Reshaping a minibinder against a bacterial DUF4442 protein

The target was a bacterial DUF4442 domain-containing protein, shown here as what may be a single domain: MSWTDTLLLRTFGWLRIPLIALVQPKVICLTKERTEIKIPLNYVTKNHLNCMYFGALTIGADCAGGLFALHYIHKTGNKINFLFKDFKADFLRRAESDVHFINKEGPKIITAIKQAIKTGERINKSVHITAITPKVSGNDPVARFALTLSLKVKKQ

The starting design was a 92-residue minibinder: DDGFTYNLPFTVELSNGDTATFIYRFEGDDVTSVTIEYGGRSYTADDDDDDEYSEEEDDEVTFIAYDEDGNRYRITVTFDDDDIDLEIERLN

Predicted structure:
């Protein structure tokens, strides 16, 4: 049910990361096989060419790369420090409409989280995000992102 | 695993100064219900409720929820600028 996931993401943003709330994200899909986040192109998210500002694209990639991990970490009952160690973006086309950010690597994220819990060691895992503008260029990517998820269990 | 259930609560301060707690219930990887605790009352929306009355706009989410007595409400949560607003309208 996507409206509950959208409400959750906006509530989390409002409380913890206001820039996430500011870009008005919509959760299209949140499963272990696919996380899809839409950020609307509007006055808040646009650049001077009326395309999506690369900062907003970065927030979208962050949400798509991290939302499933955050959800799964809470499910485990463990306190796990979570951050992106690094971030690489390839901007391929101008984002001329609402942008969808797609992460298909949920199983790899689950494996990384389980490994961090089992070993107690810091686990780094690369996660790949594709951004598309379905209304303008279909499934042709406007951007690709590689984010390194860094996980460490915090014992109490 | 897929059989686990748990609740994820967020307590927020609304634009009017009141507080509300949004409780997201998970069954496995899915959010199956949202409960809003506000003003001493609880309003619950389940994942198999009236989805055709739910709306997701750029700045707001609208959905149907039921209180503990089964009364039916339309709830609108607005995230606008630096504010969060909660509107609860009784339908019955």
């Amino acid at each position: 049910m996507s409206w509950t996931d959208t409400l959750l993401l906006r509530t989390f943003g409002w409380l913890r990361i206001p820039l996430i709330a500011l870009v008005q994200p919509k959760v299209i899909c949140l499963t272990k096989e696919r996380t899809e986040i839409k950020i609307p192109l509007n006055y808040v998210t646009k650049n001077h060419l009326n395309c999506m500002y690369f900062g907003a694209l970065t927030i979208g990639a962050d949400c798509a790369g991290g939302l499933f991990a955050l959800h799964y970490i809470h499910k485990t009952g463990n306190k796990i420090n979570f951050l992106f160690k690094d971030f690489k973006a390839d901007f391929l086309r101008r984002a001329e409409s609402d942008v969808h950010f797609i992460n298909k690597e949920g199983p790899k994220i689950i494996t990384a989280i389980k490994q961090a819990i089992k070993t107690g060691e810091r686990i780094n895992k690369s996660v790949h995000i594709t951004a598309i503008t379905p209304k303008v260029s279909g499934n042709d990517p406007v951007a690709r992102f590689a984010l390194t998820l860094s996980l460490k269990v915090k014992k109490q | 695993d897929d059989g686990f259930t748990y609740n994820l609560p967020f307590t927020v301060e609304l634009s009017n100064g009141d507080t509300a707690t949004f409780i997201y219930r998970f069954e496995g990887d899915d959010v199956t219900s949202v409960t809003i605790e506000y003003g001493g009352r609880s309003y619950t929306a389940d994942d198999d409720d009236d989805d055709e009355y739910s709306e997701e706009e750029d700045d707001e989410v609208t959905f149907i929820a039921y209180d503990e007595d089964g009364n039916r409400y339309r709830i609108t949560v607005t995230f606008d600028d630096d504010d969060i607003d909660l509107e609860i309208e009784r339908l019955n």

The site centered on the target's helical stretch from Trp3 to Leu15, flanked by His71, His74 and Lys75 in another helix and by Lys26, Lys38 and Pro40 in strands and a loop. The binder met it mainly with side chains from its beta strands. All structures and outcomes here were computed, not measured, and may not reflect real binding. Each candidate was built on the best design so far, the baseline, and compared with it.

The first candidate was D58L+F63V, and the predicted verdict was a loss. It had no reliable placement on the target. In the baseline, the binder's loop residue Asp58 had made a backbone hydrogen bond to target Arg10 and touched Pro40, while binder Phe63 covered target Trp3 and Leu7. Valine may have been too small to supply that cover, though either replacement could have been responsible.

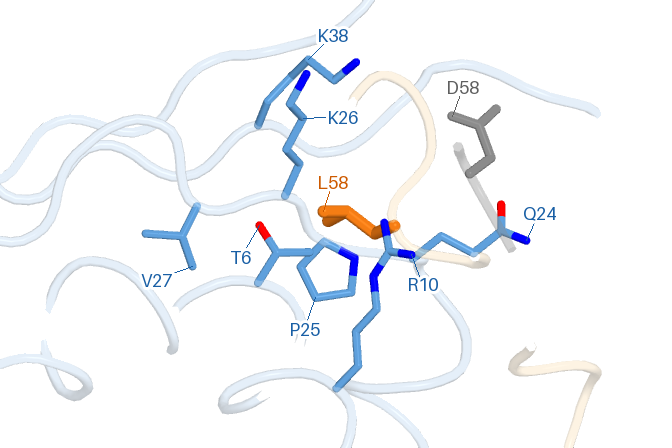
D58L laid onto the earlier pose near target Arg10, Gln24 and Lys38, with the old side chain gray, the new one orange and target residues blue. Dashes in these pictures mark polar contacts in a single prediction; a bond that most other predictions lack is treated as absent in the text.

The D51Q mutant was expected to bind less avidly than the baseline, and its pose was uncertain. Asp51, in a binder helix, had only grazed target Trp3, so the contacts did not explain why a longer, uncharged side chain fared worse.

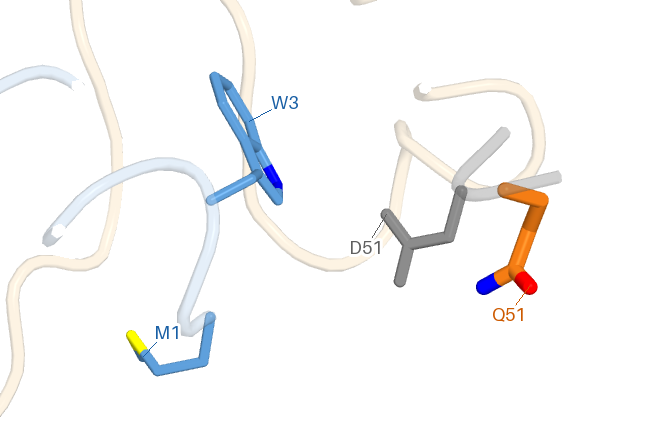
D51Q beside target Met1 and Trp3.

N7S+F79Y+D82A seemed to diminish predicted affinity, again without a dependable pose. Binder Asn7 and Asp82 had made little or no contact, but Phe79, on the seventh strand, had lain against target Leu7, Arg10, Thr11 and Trp14. Tyrosine's hydroxyl may have been hard to accommodate in such close quarters, although it was not tested alone.

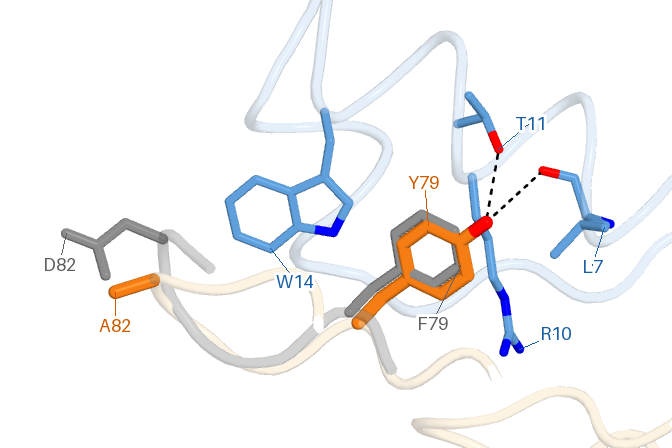
F79Y and D82A with target Leu7, Arg10, Thr11 and Trp14.

With A45W+E57D in place, modelled binding fell, and no convincing complex emerged. Binder Ala45 had sat against target Trp3, where a bulky indole might have crowded the fit. Binder Glu57 had bonded to target Arg10 through its backbone, something aspartate could in principle also do.

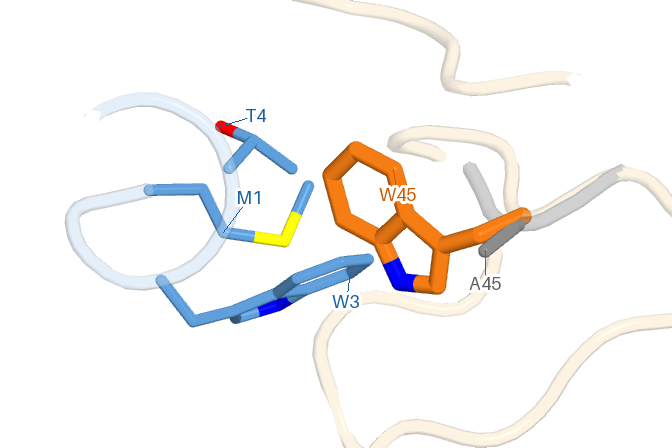
A45W laid onto the earlier pose, near target Met1, Trp3 and Thr4.

Given D47Y+E56Q, predicted binding dropped and the binder's position was unresolved. Its Asp47 had touched target Met1, and its Glu56 had hydrogen-bonded to target Ser2, Thr6 and the Trp3 backbone while resting on Trp3 and Lys26. The pair removed two negative charges and added a large ring, and these effects could not be separated.

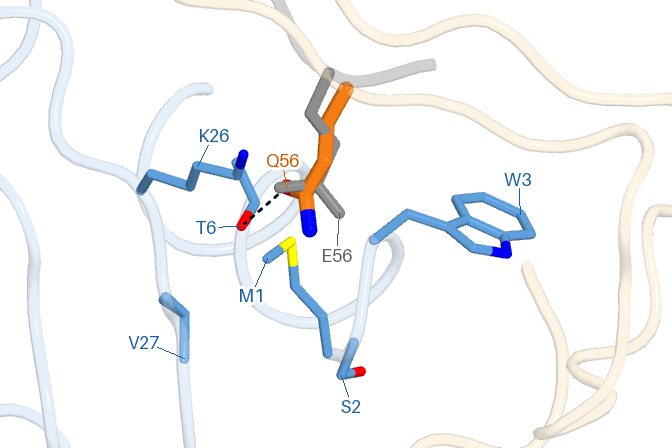
E56Q among target Ser2, Trp3, Thr6 and Lys26.

Next came F10L, and the computed verdict was a gain. On the binder's first strand, Phe10 had contacted target Leu8, Thr11, Phe12 and Leu15. Leucine gave up Leu8 and kept the rest. Since it acted alone, it earned the credit, perhaps because a smaller, more flexible hydrophobic group settled against the helix better than a rigid ring. F10L entered the baseline.

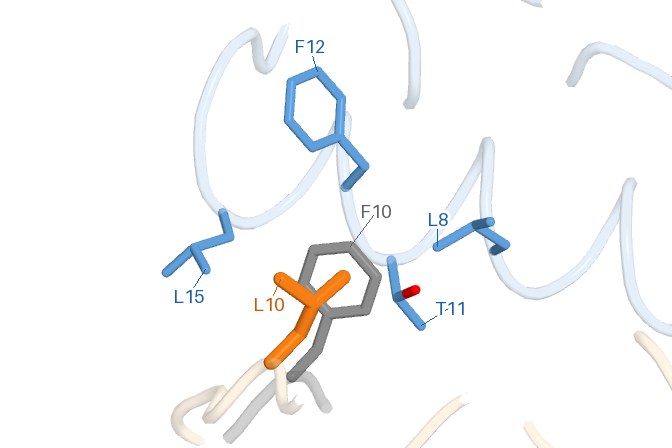
F10L against target Leu8, Thr11, Phe12 and Leu15.

The G28W+E60S mutant was predicted to bind more avidly than the baseline. Binder Gly28, in a loop, had hardly reached target Lys75, whereas tryptophan lay against it, plausibly using its broad face to cover the lysine's hydrocarbon stem. Binder position 60 only brushed target Arg10, before and after. The new contact was a possible but unisolated cause, and both replacements were kept.

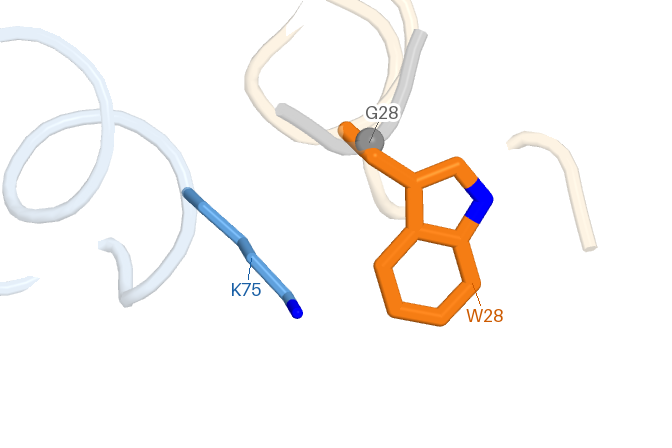
G28W next to target Lys75.

V12L+V31I+E56V appeared to enhance modelled affinity. Binder Val12 had lacked a steady contact, but the longer leucine reached target Thr11 and Trp14. Binder Ile31 kept valine's contact with target Thr4 and added Leu8. Binder Val56 gave up glutamate's hydrogen bond to the target's Trp3 backbone and its contact with Thr6, while staying on Trp3 and Lys26.

Elsewhere in the binder, Asp51 gained a hydrogen bond to target Trp3, Val34 shifted from target Leu7 to Thr4, and Asp58 lost a backbone bond to target Gln24. Broader hydrophobic coverage may have outweighed the lost polar contacts. All three replacements were carried forward.

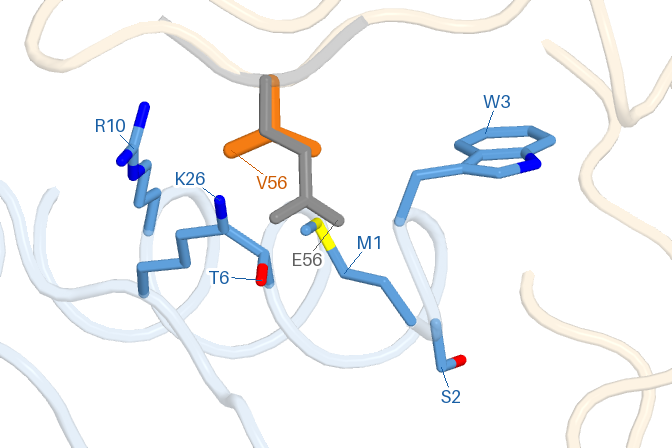
E56V near target Trp3, Thr6 and Lys26.

With V56Y+F79T, predicted binding fell sharply and no trustworthy pose remained. The binder had traded a compact side chain for a large one beside target Trp3 and Lys26, and a large ring for a small polar group between target Leu7 and Trp14. Crowding at the first spot, a gap at the second, or both could have been the cause.

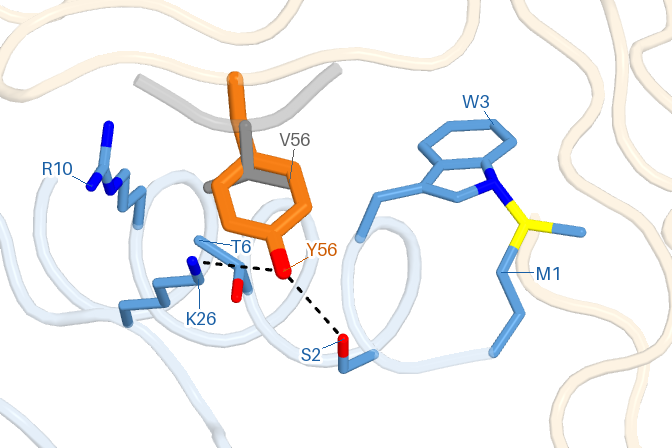
V56Y near target Trp3, Thr6 and Lys26.

Expected binding dropped with F4Y+F22A+Y24F. Binder Phe24 still rested on target Leu7 and Leu8, but without tyrosine's hydroxyl it lost the hydrogen bonds to Thr11 and the Leu7 backbone. Binder Ala22 lost phenylalanine's contact with target Thr11, and Tyr4 lost a faint one with target Lys75. Binder Leu10 also left target Phe12, while Val56 picked up target Thr6. The missing hydrogen bonds were an appealing explanation, but the thinner packing could have mattered too.

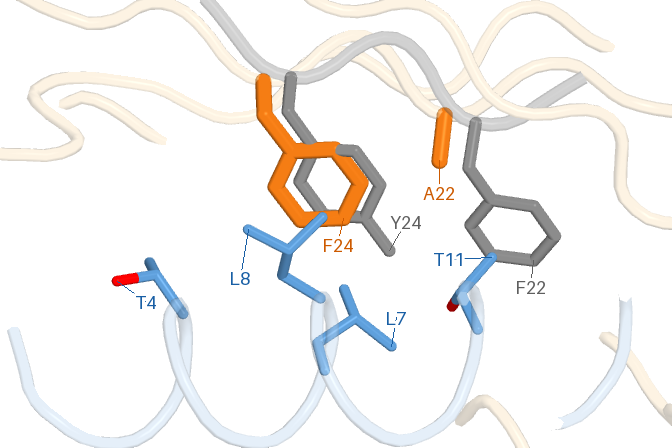
Y24F and F22A facing target Leu7, Leu8 and Thr11.

The following candidate was E57V+V61A, and the predicted verdict was a large loss. Binder position 57 kept its backbone hydrogen bond to target Arg10, though it shed its charge. Val61, on the binder's sixth strand, had pressed against target Trp3 and Leu7, whereas alanine scarcely reached Leu7. That suggested a hollow in the hydrophobic contact, which a new touch between binder Val56 and target Thr6 did not offset. The lost charge may also have contributed.

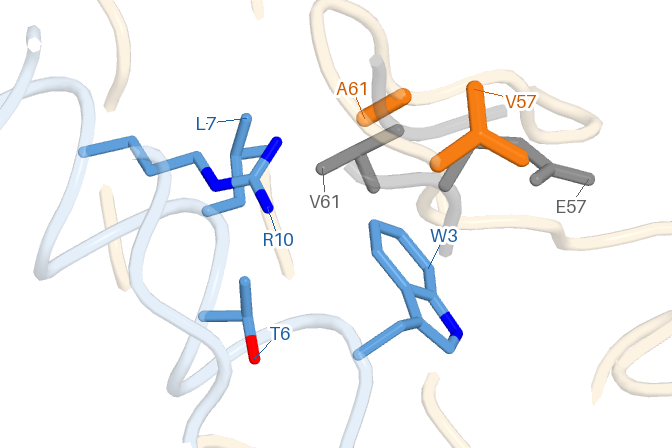
V61A and E57V with target Trp3, Leu7 and Arg10.

The Y6F+Y24E+I84S mutant was expected to bind far less avidly than the baseline and could not be placed reliably. Binder Tyr6 had rested on target His74, and Ile84 on target Trp14. Glutamate at binder position 24 replaced a hydrogen-bonding ring with a charge facing target Leu7 and Leu8, and serine offered little to Trp14. Both were plausibly poor matches for these greasy surfaces.

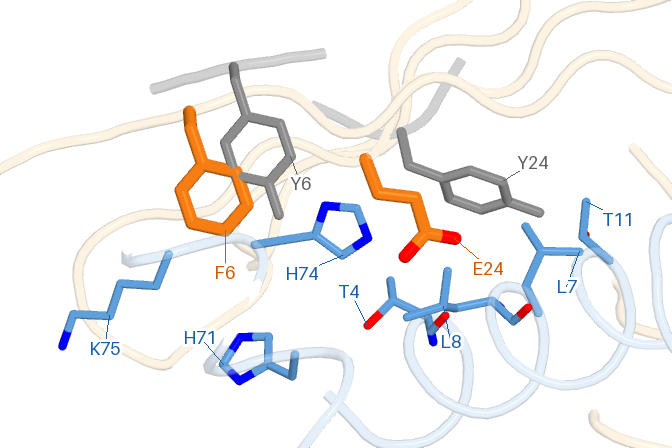
Y24E and Y6F with target Leu7, Leu8, Thr11 and His74.

Y24V+D51L+I84Y seemed to diminish computed affinity greatly, leaving the pose in doubt. Valine lacked the reach and hydroxyl of binder Tyr24, leucine could not reproduce the side-chain hydrogen bonding of binder Asp51 near target Trp3, and tyrosine added bulk beside target Trp14. The blame could not be divided among them.

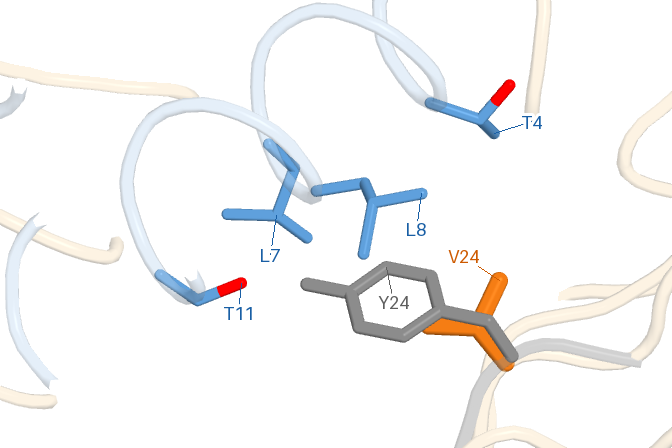
Y24V laid onto the earlier pose, facing target Leu7, Leu8 and Thr11.

With S54A+I84L in place, predicted binding rose. Binder Ala54 stayed on target Trp3 and Leu84 stayed on target Trp14, while binder Val34 and Val61 actually lost touch with Trp3. The contacts therefore did not explain the gain. Dropping a hydroxyl beside one indole, or moving a branch point beside the other, might have improved the fit. Both replacements joined the baseline.

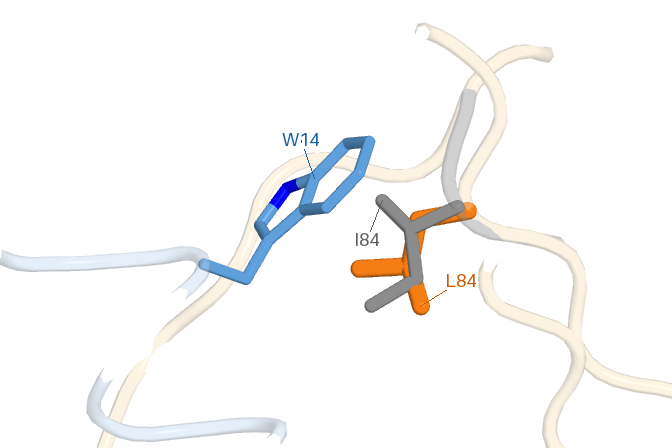
I84L against target Trp14.

Modelled binding dropped steeply given F79K+L84M. Binder Met84 still touched target Trp14, but Lys79 abandoned target Leu7, Arg10 and Thr11, keeping Trp14 and reaching Ala21. A flexible, charged chain was probably a poor substitute for the ring. Despite some new packing elsewhere, binder Asp58 lost its salt bridge to target Lys38, and Asp29 lost its backbone bond to target His71 and its packing on Lys75.

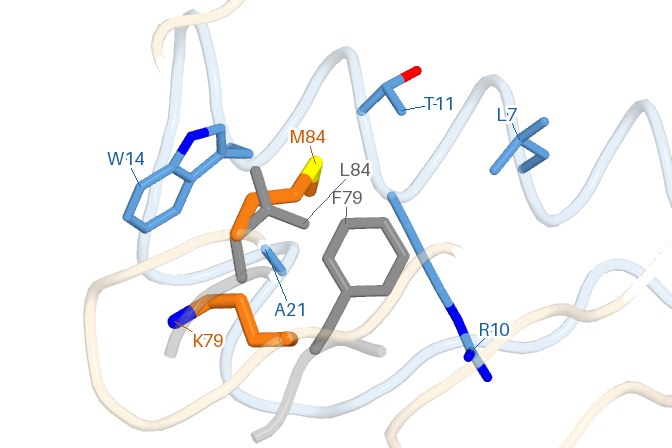
F79K and L84M with target Leu7, Arg10, Thr11, Trp14 and Ala21.

Then came D58R+D59L, for which the computed verdict was a loss. Binder Asp58 had engaged target Arg10, Lys38 and Pro40. Arginine gave up all of these and lay on target Gln24, as did Leu59, whose aspartate predecessor had made only glancing contacts. Reversing the charge near two basic target residues was a likely cost, and added binder contacts with target Met1 and Lys75 did not make up the difference.

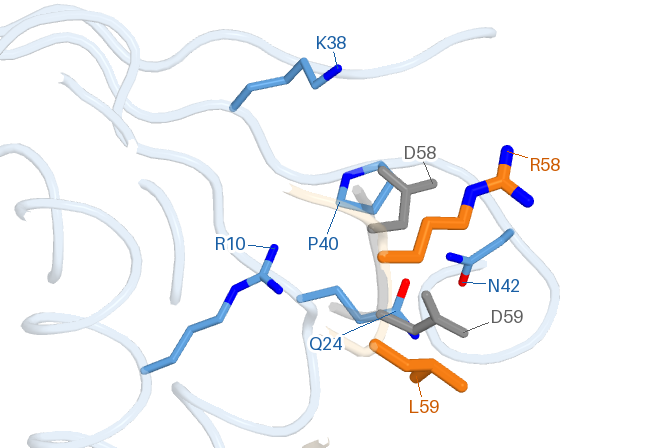
D58R and D59L near target Arg10, Gln24, Lys38 and Pro40.

The D58E+F79D+L84F mutant was predicted to bind much less avidly than the baseline. Binder Glu58 kept the charge and the contact with target Pro40, yet lost the Lys38 salt bridge and moved its backbone bond from Arg10 to Gln24, hinting that length mattered too. Binder Asp79 merely skimmed the target, leaving the ring's former packing unfilled. Binder Phe84 reached target Thr11 as well as Trp14, but that did not rescue the combination.

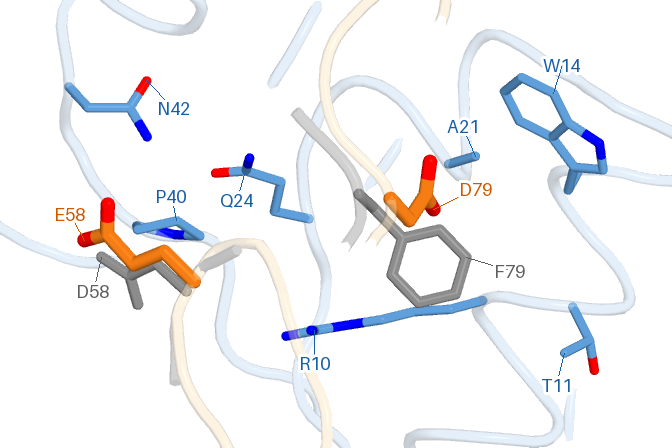
D58E and F79D near target Arg10, Trp14, Gln24 and Pro40.

D82L seemed to leave predicted affinity intact. This binder loop position only grazed target Trp14 with either side chain, so its chemistry probably mattered little. Binder Leu12 gained a contact with target Leu15 and Val61 regained target Trp3, without a clear benefit. The baseline kept aspartate.

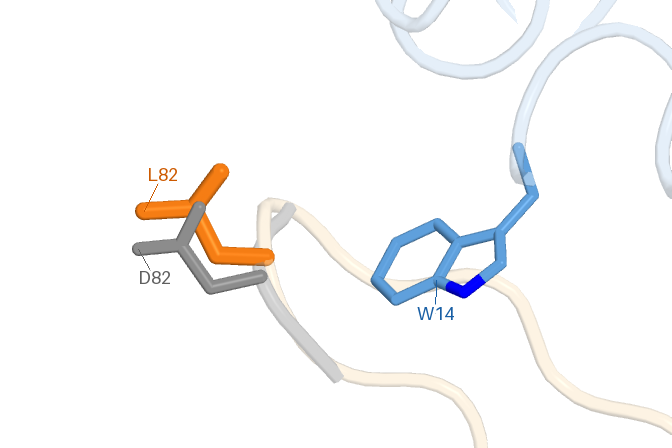
D82L near target Trp14.

The best design overall carried F10L+V12L+G28W+V31I+S54A+E56V+E60S+I84L. It was predicted to bind far better than the start, with a confidently modelled interface, although binder Trp28 was no longer among its steady contacts.

Its sequence was: DDGFTYNLPLTLELSNGDTATFIYRFEWDDITSVTIEYGGRSYTADDDDDDEYAEVEDDSVTFIAYDEDGNRYRITVTFDDDDLDLEIERLN

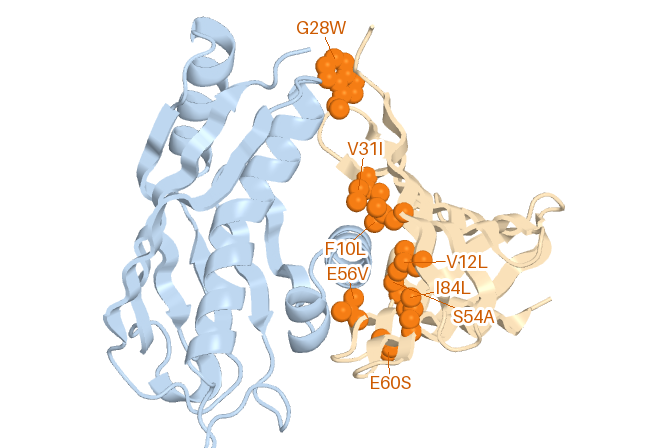
The final complex, with the target pale blue, the binder pale orange and the side chains that differ from the start as orange spheres.

Taken together, the predictions favored a close hydrophobic fit along the target's first helix. On the binder, that meant leucines at 10, 12 and 84 along target Thr11 to Leu15, Ile31 against target Thr4 and Leu8, compact Ala45, Ala54 and Val56 around target Trp3, and Val61 and Phe63 over target Leu7. Binder Tyr24, with its ring and hydrogen-bonding hydroxyl, and Phe79, spanning target Leu7 to Trp14, appeared central. Every candidate that altered either fared worse, though always with other replacements present.

Around this core, the predictions favored keeping short acidic side chains on the binder: Asp29 by target His71 and Lys75, Asp51 by target Trp3, and Asp58 by target Arg10 and Lys38. They argued against charged or much smaller residues at binder positions 24 and 79, shrinking positions 61 and 63, large rings crowded against target Trp3, and a positive charge at binder position 58. Of the favorable replacements, only F10L was tested alone, so the others were best read as parts of combinations.